Researcher: Which surface of the target, the PqqD family protein from Marinomonas mediterranea, is the binder modelled to cover?

Modeller: One strand, residues 36 to 41, with the loop after it and a nearby helix, roughly 75 to 90. The strand offers Phe37, Tyr38 and Phe39, and the helix adds Phe83 and Leu87. Around these greasy residues sit charged ones: Asp79, Glu81, Arg82, Lys85 and Arg90. Every structure and binding effect we discuss is a computed prediction, not a measurement.

Researcher: Here are the two chains, numbered sequentially from the first residue shown. The binder is a nanobody, and it is our first reference.
Target: MNKVEKIDSSDRWIRCEGVLESELNDQLILMDIEKGFYFGLSGVSKVIWDCLESPSSIYDICSRMTTIYDVDHVKCENDVERFIKSLANRKLIREER
Starting binder: QVQLAETGGGLVQPGGARTLSCAASESISSDSPMGWYRQAPGKPRELVAEIIIDDMTAYGDSLKGRFTISRDNAANTVNLQMNNLAPEDTALYYCNAEIYVDGSFKNYWGQGTQVTVSS

Computed backbone of the complex, before any changes:
């Protein structure tokens, strides 16, 4: 599958099914049953993952992030976009249509 | 052109520990994935560990908690801490960086460093 290289800030994303979650210390551990990989999320990445429990756009996520962190909204959108690409490329999230 | 150099391989006793280090020849953006793969004789190359972006990491299923990856952006290095090593961890370990260049992702590989765990 080709990597996601560009996304619109209004596209909505949601967690894929079949991803198991476990918490260890301050990390959220994700396991993909089919692929057998596991991922560790902490800090900002854990917060973004929490937002994706419900269909969320980059704009939605940044609106929430700027209430938690002292960050410029435009910079937040760029940072969140990179994170969404990473999650989508690892099949942890999918676009909701 | 980015070049990657692995260090830290060698012979280790079962149950031992070792740190592998990968140095990049130039600064690599902290949002470019970097990581480690390994290849044992007669087996395909497999993911060991990867720092994907910021505080997101990935590990191969068979490594469950024994290996830890970290990045030092100031030194342009990525380190792999390996604990409780076993003979099945014997392999050639390769550093990898995935960098967005000219509209696509390109993969850069080191030459590899051998880790051998005595049986």
């Amino acid at each position: 599958m080709n990597k996601v290289e560009k996304i619109d800030s209004s596209d909505r994303w949601i967690r894929c099914e079949g991803v198991l979650e476990s918490e260890l210390n301050d990390q959220l551990i994700l396991m993909d049953i089919e692929k057998g990989f596991y991922f560790g999320l902490s800090g900002v990445s854990k917060v973004i993952w929490d937002c994706l429990e419900s269909p969320s756009s980059i704009y939605d996520i940044c609106s929430r992030m700027t209430t938690i962190y002292d960050v410029d909204h435009v910079k937040c959108e760029n940072d969140v976009e990179r994170f969404i690409k990473s999650l989508a490329n690892r099949k942890l999230i999918r676009e909701e249509r | 052109q980015v070049q990657l150099a692995e260090t830290g391989g060698g012979l280790v006793q079962p149950g031992g520990a070792r740190t592998l280090s990968c140095a990049a020849s130039e600064s690599i953006s902290s949002d470019s994935p970097m990581g480690w793969y390994r290849q044992a004789p007669g087996k395909p190359r497999e993911l060991v560990a990867e720092i994907i972006i910021d505080d997101m990491t990935a590990y191969g299923d068979s490594l469950k908690g024994r290996f830890t990856i970290s990045r030092d952006n100031a030194a342009n290095t990525v380190n792999l801490q390996m604990n409780n090593l076993a003979p099945e961890d014997t392999a050639l370990y390769y550093c990898n960086a995935e960098i967005y260049v000219d509209g696509s992702f390109k993969n850069y590989w080191g030459q590899g460093t051998q880790v051998t765990v005595s049986s």

Modeller: The starting binder has no pose I can trust, so I can't say what its residues touch.

Researcher: Then take I53L with Y59F, both in CDR2, old contacts unknown. Does this double mutant weaken or strengthen predicted binding to the target?

Modeller: It weakens it, so the reference stays. The mutant has no reliable pose either. Y59F removes a hydroxyl and I53L only reshapes a greasy side chain, but nothing shows which matters.

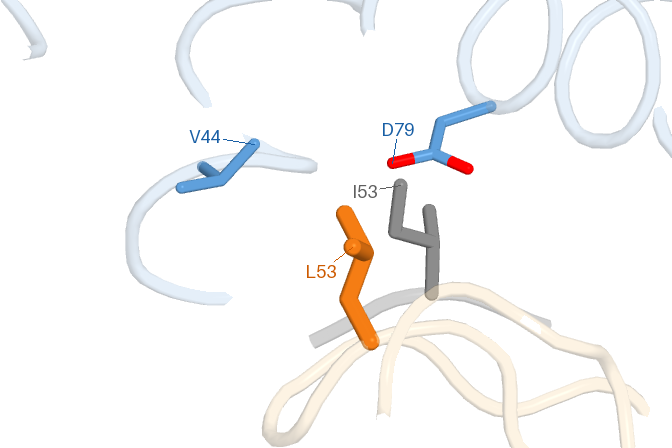
Close-up of I53L, old side chain gray, new one orange and target residues Val44 and Asp79 blue, with the old binder laid onto the new pose. Here and below, any dashes link polar atoms that lie close in one sampled model; the text goes by what most predictions agree on, which may be fewer bonds.

Researcher: Next, I52F and D55A, also in CDR2, again with no contacts to go on. How is predicted binding affected?

Modeller: Negatively; we keep the reference. The pose remains uncertain. The pair adds an aromatic ring at 52 and removes a negative charge at 55, and the two effects can't be separated.

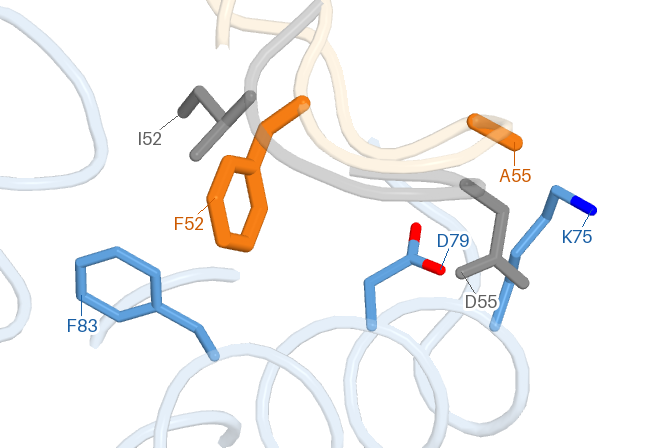
Close-up of D55A and I52F near target residues Lys75, Asp79 and Phe83, with the old binder laid onto the new pose.

Researcher: Now position 52 alone. If we make I52E, do we lose predicted affinity?

Modeller: Yes, it falls, and the reference is unchanged. Here the loss belongs to one mutation. Glutamate puts a charge where there was a greasy side chain, which probably suits a greasy patch poorly, though no dependable pose confirms it.

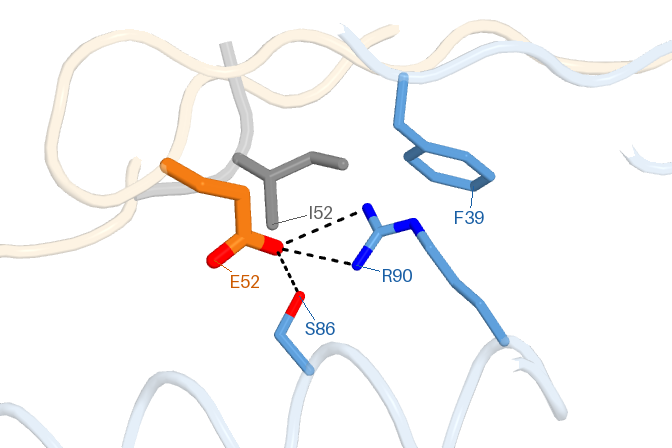
Close-up of I52E with target residues Phe39, Ser86 and Arg90.

Researcher: Methionine keeps 52 greasy. Quick check on I52M with G103N, the second in CDR3, old contacts still unknown: predicted gain, loss or wash?

Modeller: A predicted loss, so this mutant is dropped. Methionine is more flexible than isoleucine, and asparagine is bulkier than glycine. Either could cost something, but the model places neither with confidence.

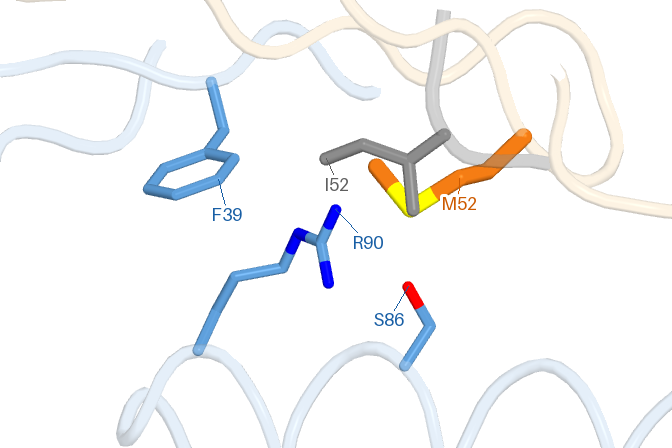
Close-up of I52M with target residues Phe39, Ser86 and Arg90.

Researcher: Should D55Y in CDR2, paired with S104T in CDR3, go into the affinity-maturation round? We have no contacts for Asp55 or Ser104.

Modeller: No; the pair is predicted to undermine binding, and the reference holds. S104T is a mild change, while D55Y trades a small acid for a large aromatic. That makes D55Y the likelier culprit, but this mutant doesn't isolate it.

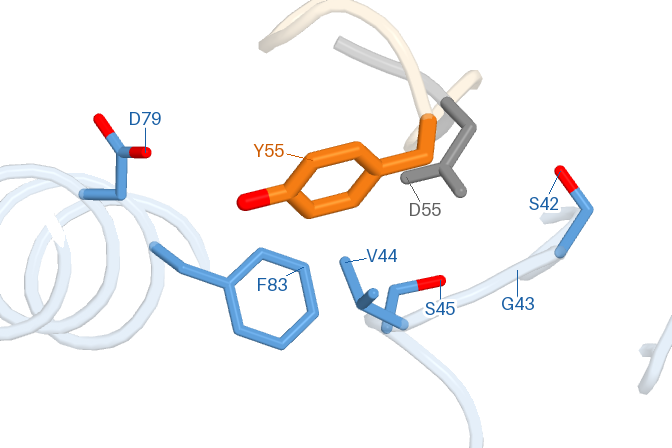
Close-up of D55Y with target residues Ser42, Gly43, Val44, Ser45, Asp79 and Phe83.

Researcher: D31W, in CDR1, comes with I52M again. Neither old residue has a known contact. Does the pair weaken or strengthen predicted binding?

Modeller: It weakens it, and we stay with the same reference. Tryptophan is much larger than aspartate and uncharged, but without a trustworthy pose I can't say whether it or Met52 does the harm.

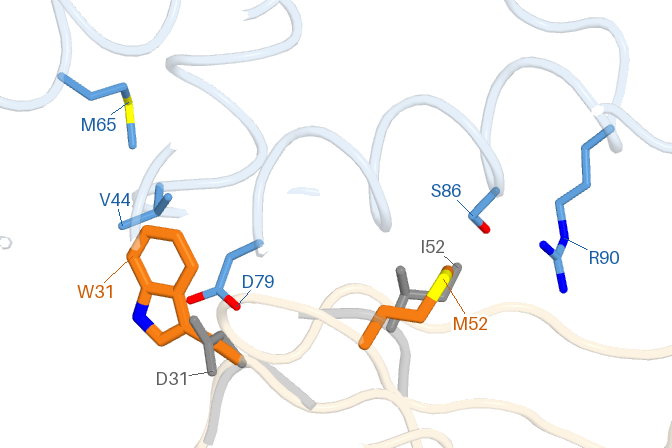
Close-up of D31W and I52M with target residues Val44, Met65, Asp79, Ser86 and Arg90, with the old binder laid onto the new pose.

Researcher: T57I is a single mutation in CDR2, its old contacts unresolved. How does it affect predicted binding?

Modeller: It doesn't, really; the prediction is about level, and the reference is kept. Swapping a small polar side chain for a greasy one seems to matter little here, which may mean that the side chain contributes little.

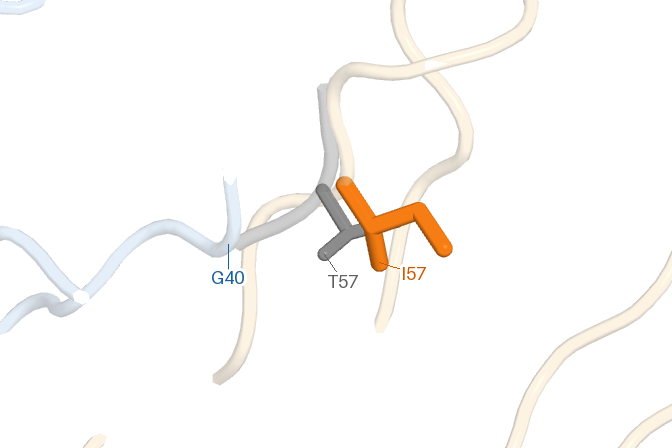
Close-up of T57I with target residue Gly40.

Researcher: If we make I52D in CDR2 and F105D in CDR3, both from unknown contacts, do we lose predicted affinity?

Modeller: Yes, it drops, so the reference stands. Both mutations replace a greasy side chain with a negative charge. That probably costs greasy contact, though the pose is too uncertain to show where.

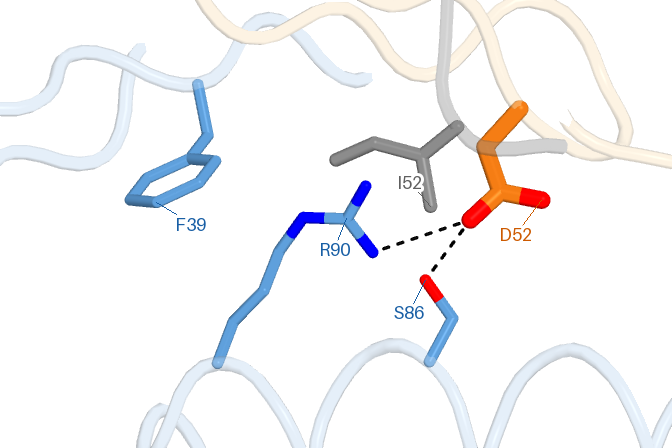
Close-up of I52D with target residues Phe39, Ser86 and Arg90.

Researcher: Y100W is a single aromatic swap in CDR3, and we can't tell what Tyr100 touches. Predicted gain, loss or wash?

Modeller: A gain, and a large one: this mutant becomes the reference. It also comes with a usable pose, in which Trp100 lies against the target's Arg82 and Lys85. A broad aromatic face probably suits those long, positively charged side chains.

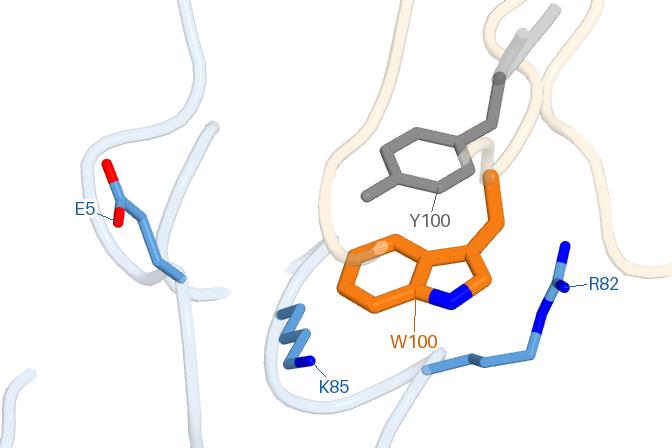
Close-up of Y100W with target residues Glu5, Arg82 and Lys85.

Researcher: So now we can read contacts. Tyr59, in CDR2, packs against the target's Tyr38 and pairs with it backbone to backbone. Should Y59R go forward for affinity maturation?

Modeller: No; it is predicted to undermine binding badly, and the Trp100 reference stays. The confident pose is lost as well. Arginine gives up the aromatic ring beside Tyr38 and brings a positive charge, a likely poor trade.

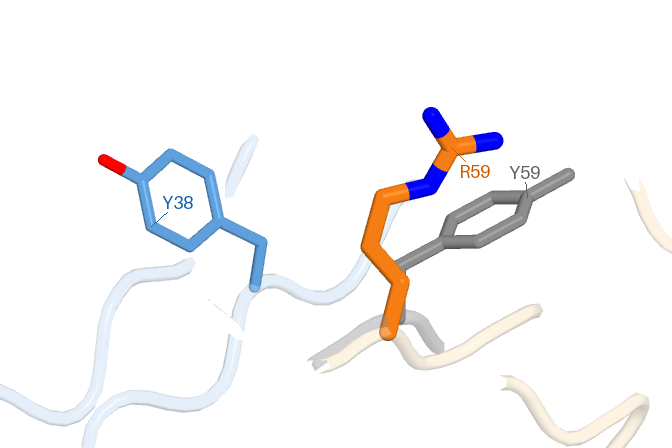
Close-up of Y59R with target residue Tyr38.

Researcher: Next is S32H in CDR1 with M56F in CDR2. Ser32 has no lasting contact, while Met56 packs on the target's Phe39, Leu41, Phe83 and Leu87. Is predicted binding weaker or stronger?

Modeller: Far weaker; the reference doesn't move. Yet Phe56 keeps all of Met56's contacts and adds Ser45, and Asp55 gains hydrogen bonds to Ser45. His32 still finds no stable partner. These contacts don't explain the loss.

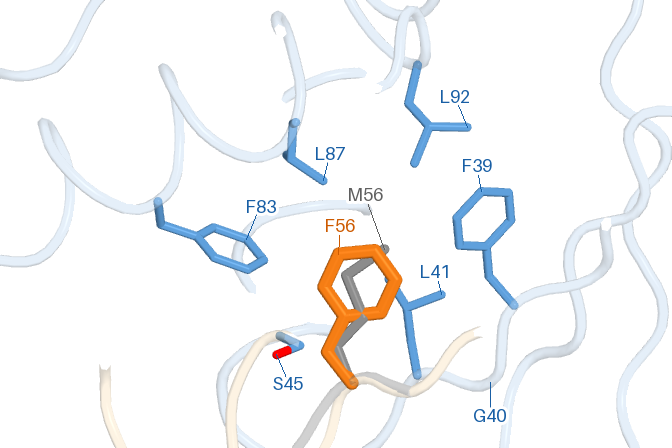
Close-up of M56F with target residues Phe39, Gly40, Leu41, Ser45, Phe83, Leu87 and Leu92.

Researcher: P33K, in CDR1, joins A58I, in CDR2. Pro33 makes only slight contact with the target's Ser86 and Arg90, and Ala58 packs on Phe39. How is predicted binding affected?

Modeller: Very negatively, so we discard the pair. No confident pose survives. Lysine brings positive charge near Arg90, and isoleucine adds bulk beside Phe39; either may hurt, and this mutant can't say which.

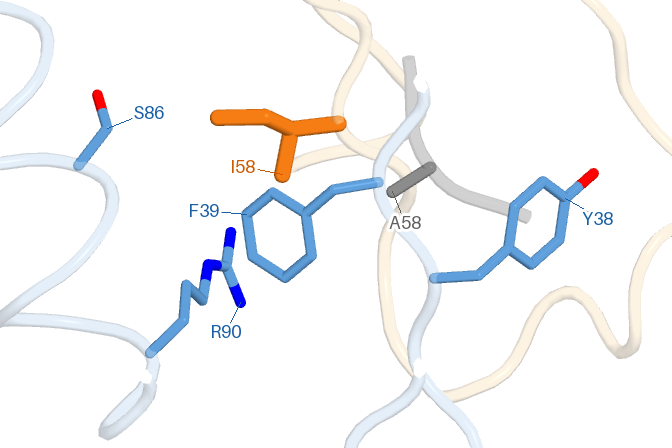
Close-up of A58I with target residues Tyr38, Phe39, Ser86 and Arg90.

Researcher: Then A58L by itself, with Ala58 still against Phe39. Do we lose predicted affinity?

Modeller: Yes, a great deal, and the reference remains. The pose becomes unreliable too. With only one mutation, the loss is down to leucine, which is probably too bulky for the space beside Phe39.

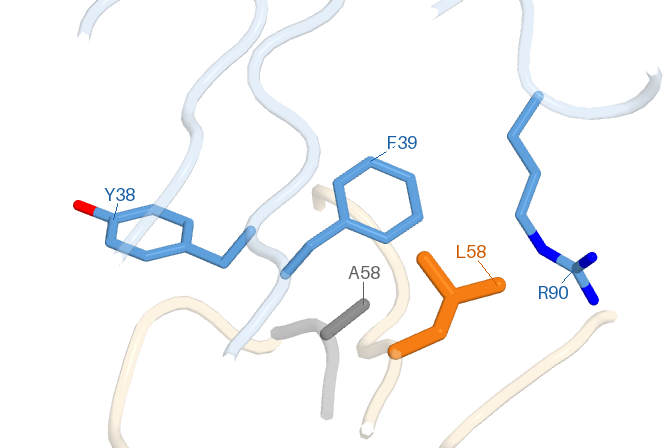
Close-up of A58L with target residues Tyr38, Phe39 and Arg90.

Researcher: Now I53T in CDR2 with N107D in CDR3. Ile53 packs on the target's Phe83, and Asn107 has no steady contact. Predicted gain, loss or wash?

Modeller: A gain, so this double mutant is the new reference. Thr53 still packs on Phe83 and adds a hydrogen bond to Ser45, while Asp55 loses its backbone hydrogen bond to Ser45. Asp107 has no steady contact. Threonine's polar group may help beside Ser45, but the pair was tried only together.

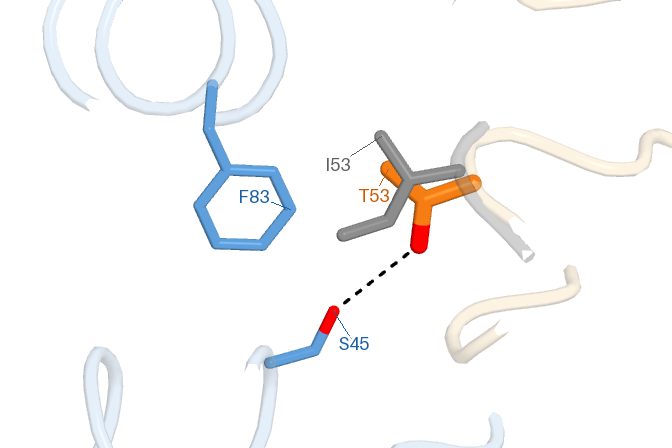
Close-up of I53T with target residues Ser45 and Phe83.

Researcher: D31K in CDR1 comes with A58G in CDR2. Asp31 packs on the target's Arg82 but sits close to Asp79, which has the same charge; Ala58 packs on Phe39. Would you take this mutant into affinity maturation?

Modeller: Yes; it is predicted to bind better, and it takes over as the reference. Lys31 now packs on Asp79, where opposite charges probably suit each other. Gly58 keeps only light contact with Phe37, Tyr38 and Phe39, and Glu50 now packs on Arg90. The two mutations can't be credited separately.

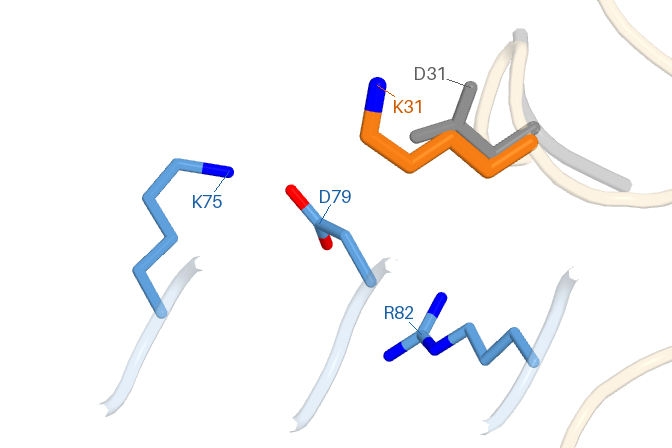
Close-up of D31K with target residues Lys75, Asp79 and Arg82.

Researcher: P33Q and E50Y next. Pro33, in CDR1, lightly touches Ser86 and Arg90; Glu50, in CDR2, packs on Arg90 and forms a salt bridge with it. Does the pair weaken or strengthen predicted binding?

Modeller: It weakens it severely, and the reference is retained. The mutant has no dependable pose. E50Y removes the negative charge that pairs with Arg90, a plausible cause, but P33Q changed at the same time.

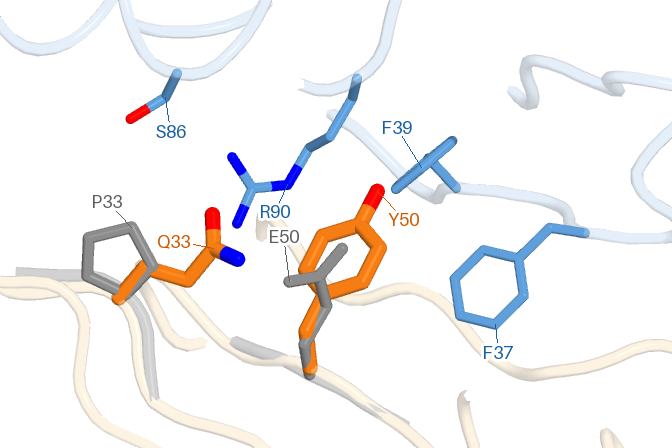
Close-up of E50Y and P33Q with target residues Phe37, Phe39, Ser86 and Arg90, the variant laid onto the earlier design's pose.

Researcher: How about Y59K in CDR2 with W100Q in CDR3? Tyr59 packs on and backbone-pairs with Tyr38, and Trp100 packs on Glu81, Arg82 and Lys85. What happens to predicted binding?

Modeller: It suffers, so we hold the reference. Lys59 keeps both contacts with Tyr38, but Gln100 only grazes Arg82 and Lys85, and Phe105 no longer packs on Ser86. New contacts appear with the target's Lys3 and Glu5, including salt bridges from Glu98 and Asp107 to Lys3. Losing the aromatic ring at 100 may outweigh them, though Y59K could contribute.

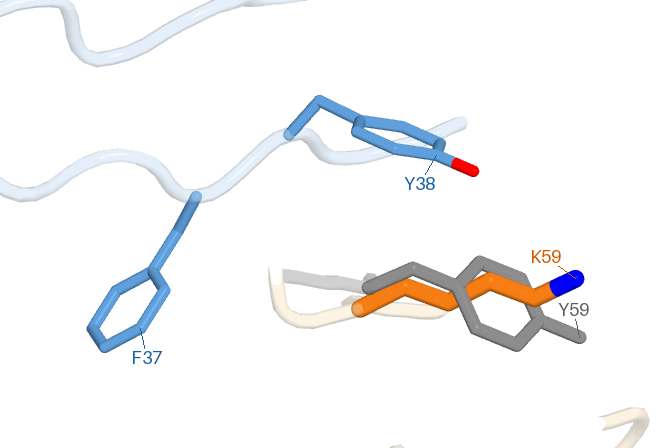
Close-up of Y59K with target residues Phe37 and Tyr38.

Researcher: Glu98, in CDR3, forms a salt bridge with the target's Arg90. If we make E98K alone, does predicted affinity fall?

Modeller: Yes, it falls, and the reference is unchanged. Lys98 now sits near Arg90 with the same charge, and Glu50 no longer packs on Arg90. Replacing attraction with repulsion is the likely reason.

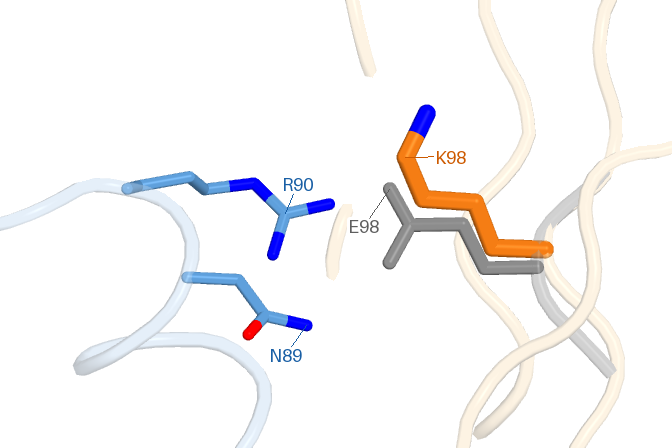
Close-up of E98K with target residues Asn89 and Arg90.

Researcher: Last, G58A with W100Y, which restores both starting residues. Gly58 lightly touches Phe37, Tyr38 and Phe39; Trp100 packs on Glu81, Arg82 and Lys85. Predicted gain, loss or wash?

Modeller: A wash, so the reference stays. Ala58 packs on Phe39 again. Tyr100 keeps Arg82 and Lys85, adding a hydrogen bond to Lys85 but losing Glu81. Glu98 and Asp107 form salt bridges with Lys3, and Ser104 hydrogen-bonds to the backbone of Val4, while Glu50 stops packing on Arg90. Gains and losses may roughly cancel.

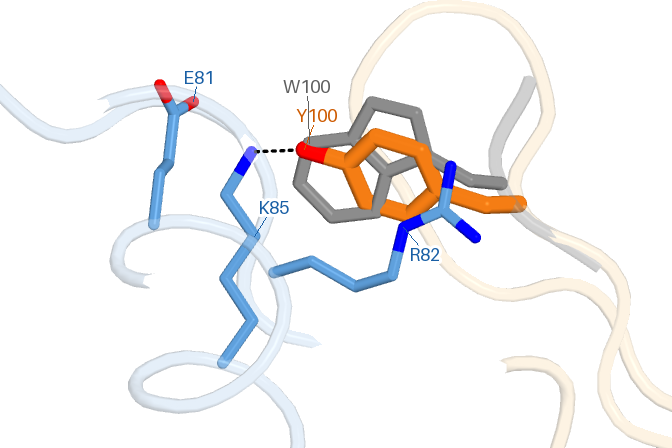
Close-up of W100Y with target residues Glu81, Arg82 and Lys85.

Researcher: Which design is best overall, then?

Modeller: The current reference, carrying Y100W, I53T, N107D, D31K and A58G. It is predicted to bind far better than the starting binder, with a confident interface.
Best design: QVQLAETGGGLVQPGGARTLSCAASESISSKSPMGWYRQAPGKPRELVAEIITDDMTGYGDSLKGRFTISRDNAANTVNLQMNNLAPEDTALYYCNAEIWVDGSFKDYWGQGTQVTVSS

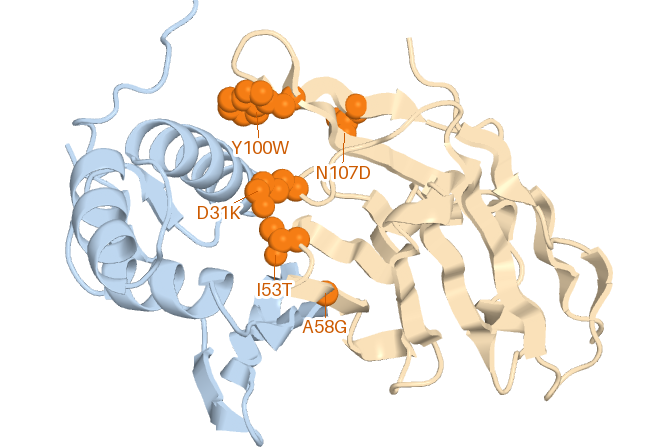
The whole complex, target pale blue and binder pale orange, with the side chains that differ from the starting binder as orange spheres.

Researcher: So what does this target want from a binder?

Modeller: The predictions favor a greasy centre ringed by matched charges. Ile52 packs on Phe39, Phe83 and Arg90, and Met56 on Phe39, Leu41, Phe83 and Leu87. Keep isoleucine at 52: glutamate alone looks worse, and so does every pair that changes it.

Position 58 wants to be small. Leucine alone is heavily penalised, while glycine and alanine both appear in well-ranked designs.

Position 59 favors tyrosine beside Tyr38; arginine alone is much worse. Position 100 favors an aromatic ring over Arg82 and Lys85. Tryptophan gave a large gain on the starting binder, but its edge over tyrosine is unclear later on.

Around the rim, match the charges. Arg90 calls for acids: Glu98 is backed by a single mutation, Glu50 only by a pair. Lys31 suits Asp79, and Thr53 suits Ser45 and Phe83, though each arrived with a partner. Asp55, which hydrogen-bonds to the backbone of Val44, also looks worth keeping, with the same doubt.

Avoid bulk at 58, positive charge facing Arg90, and negative charge at 52. And treat shared contacts with caution: the M56F pair kept them and still fared far worse.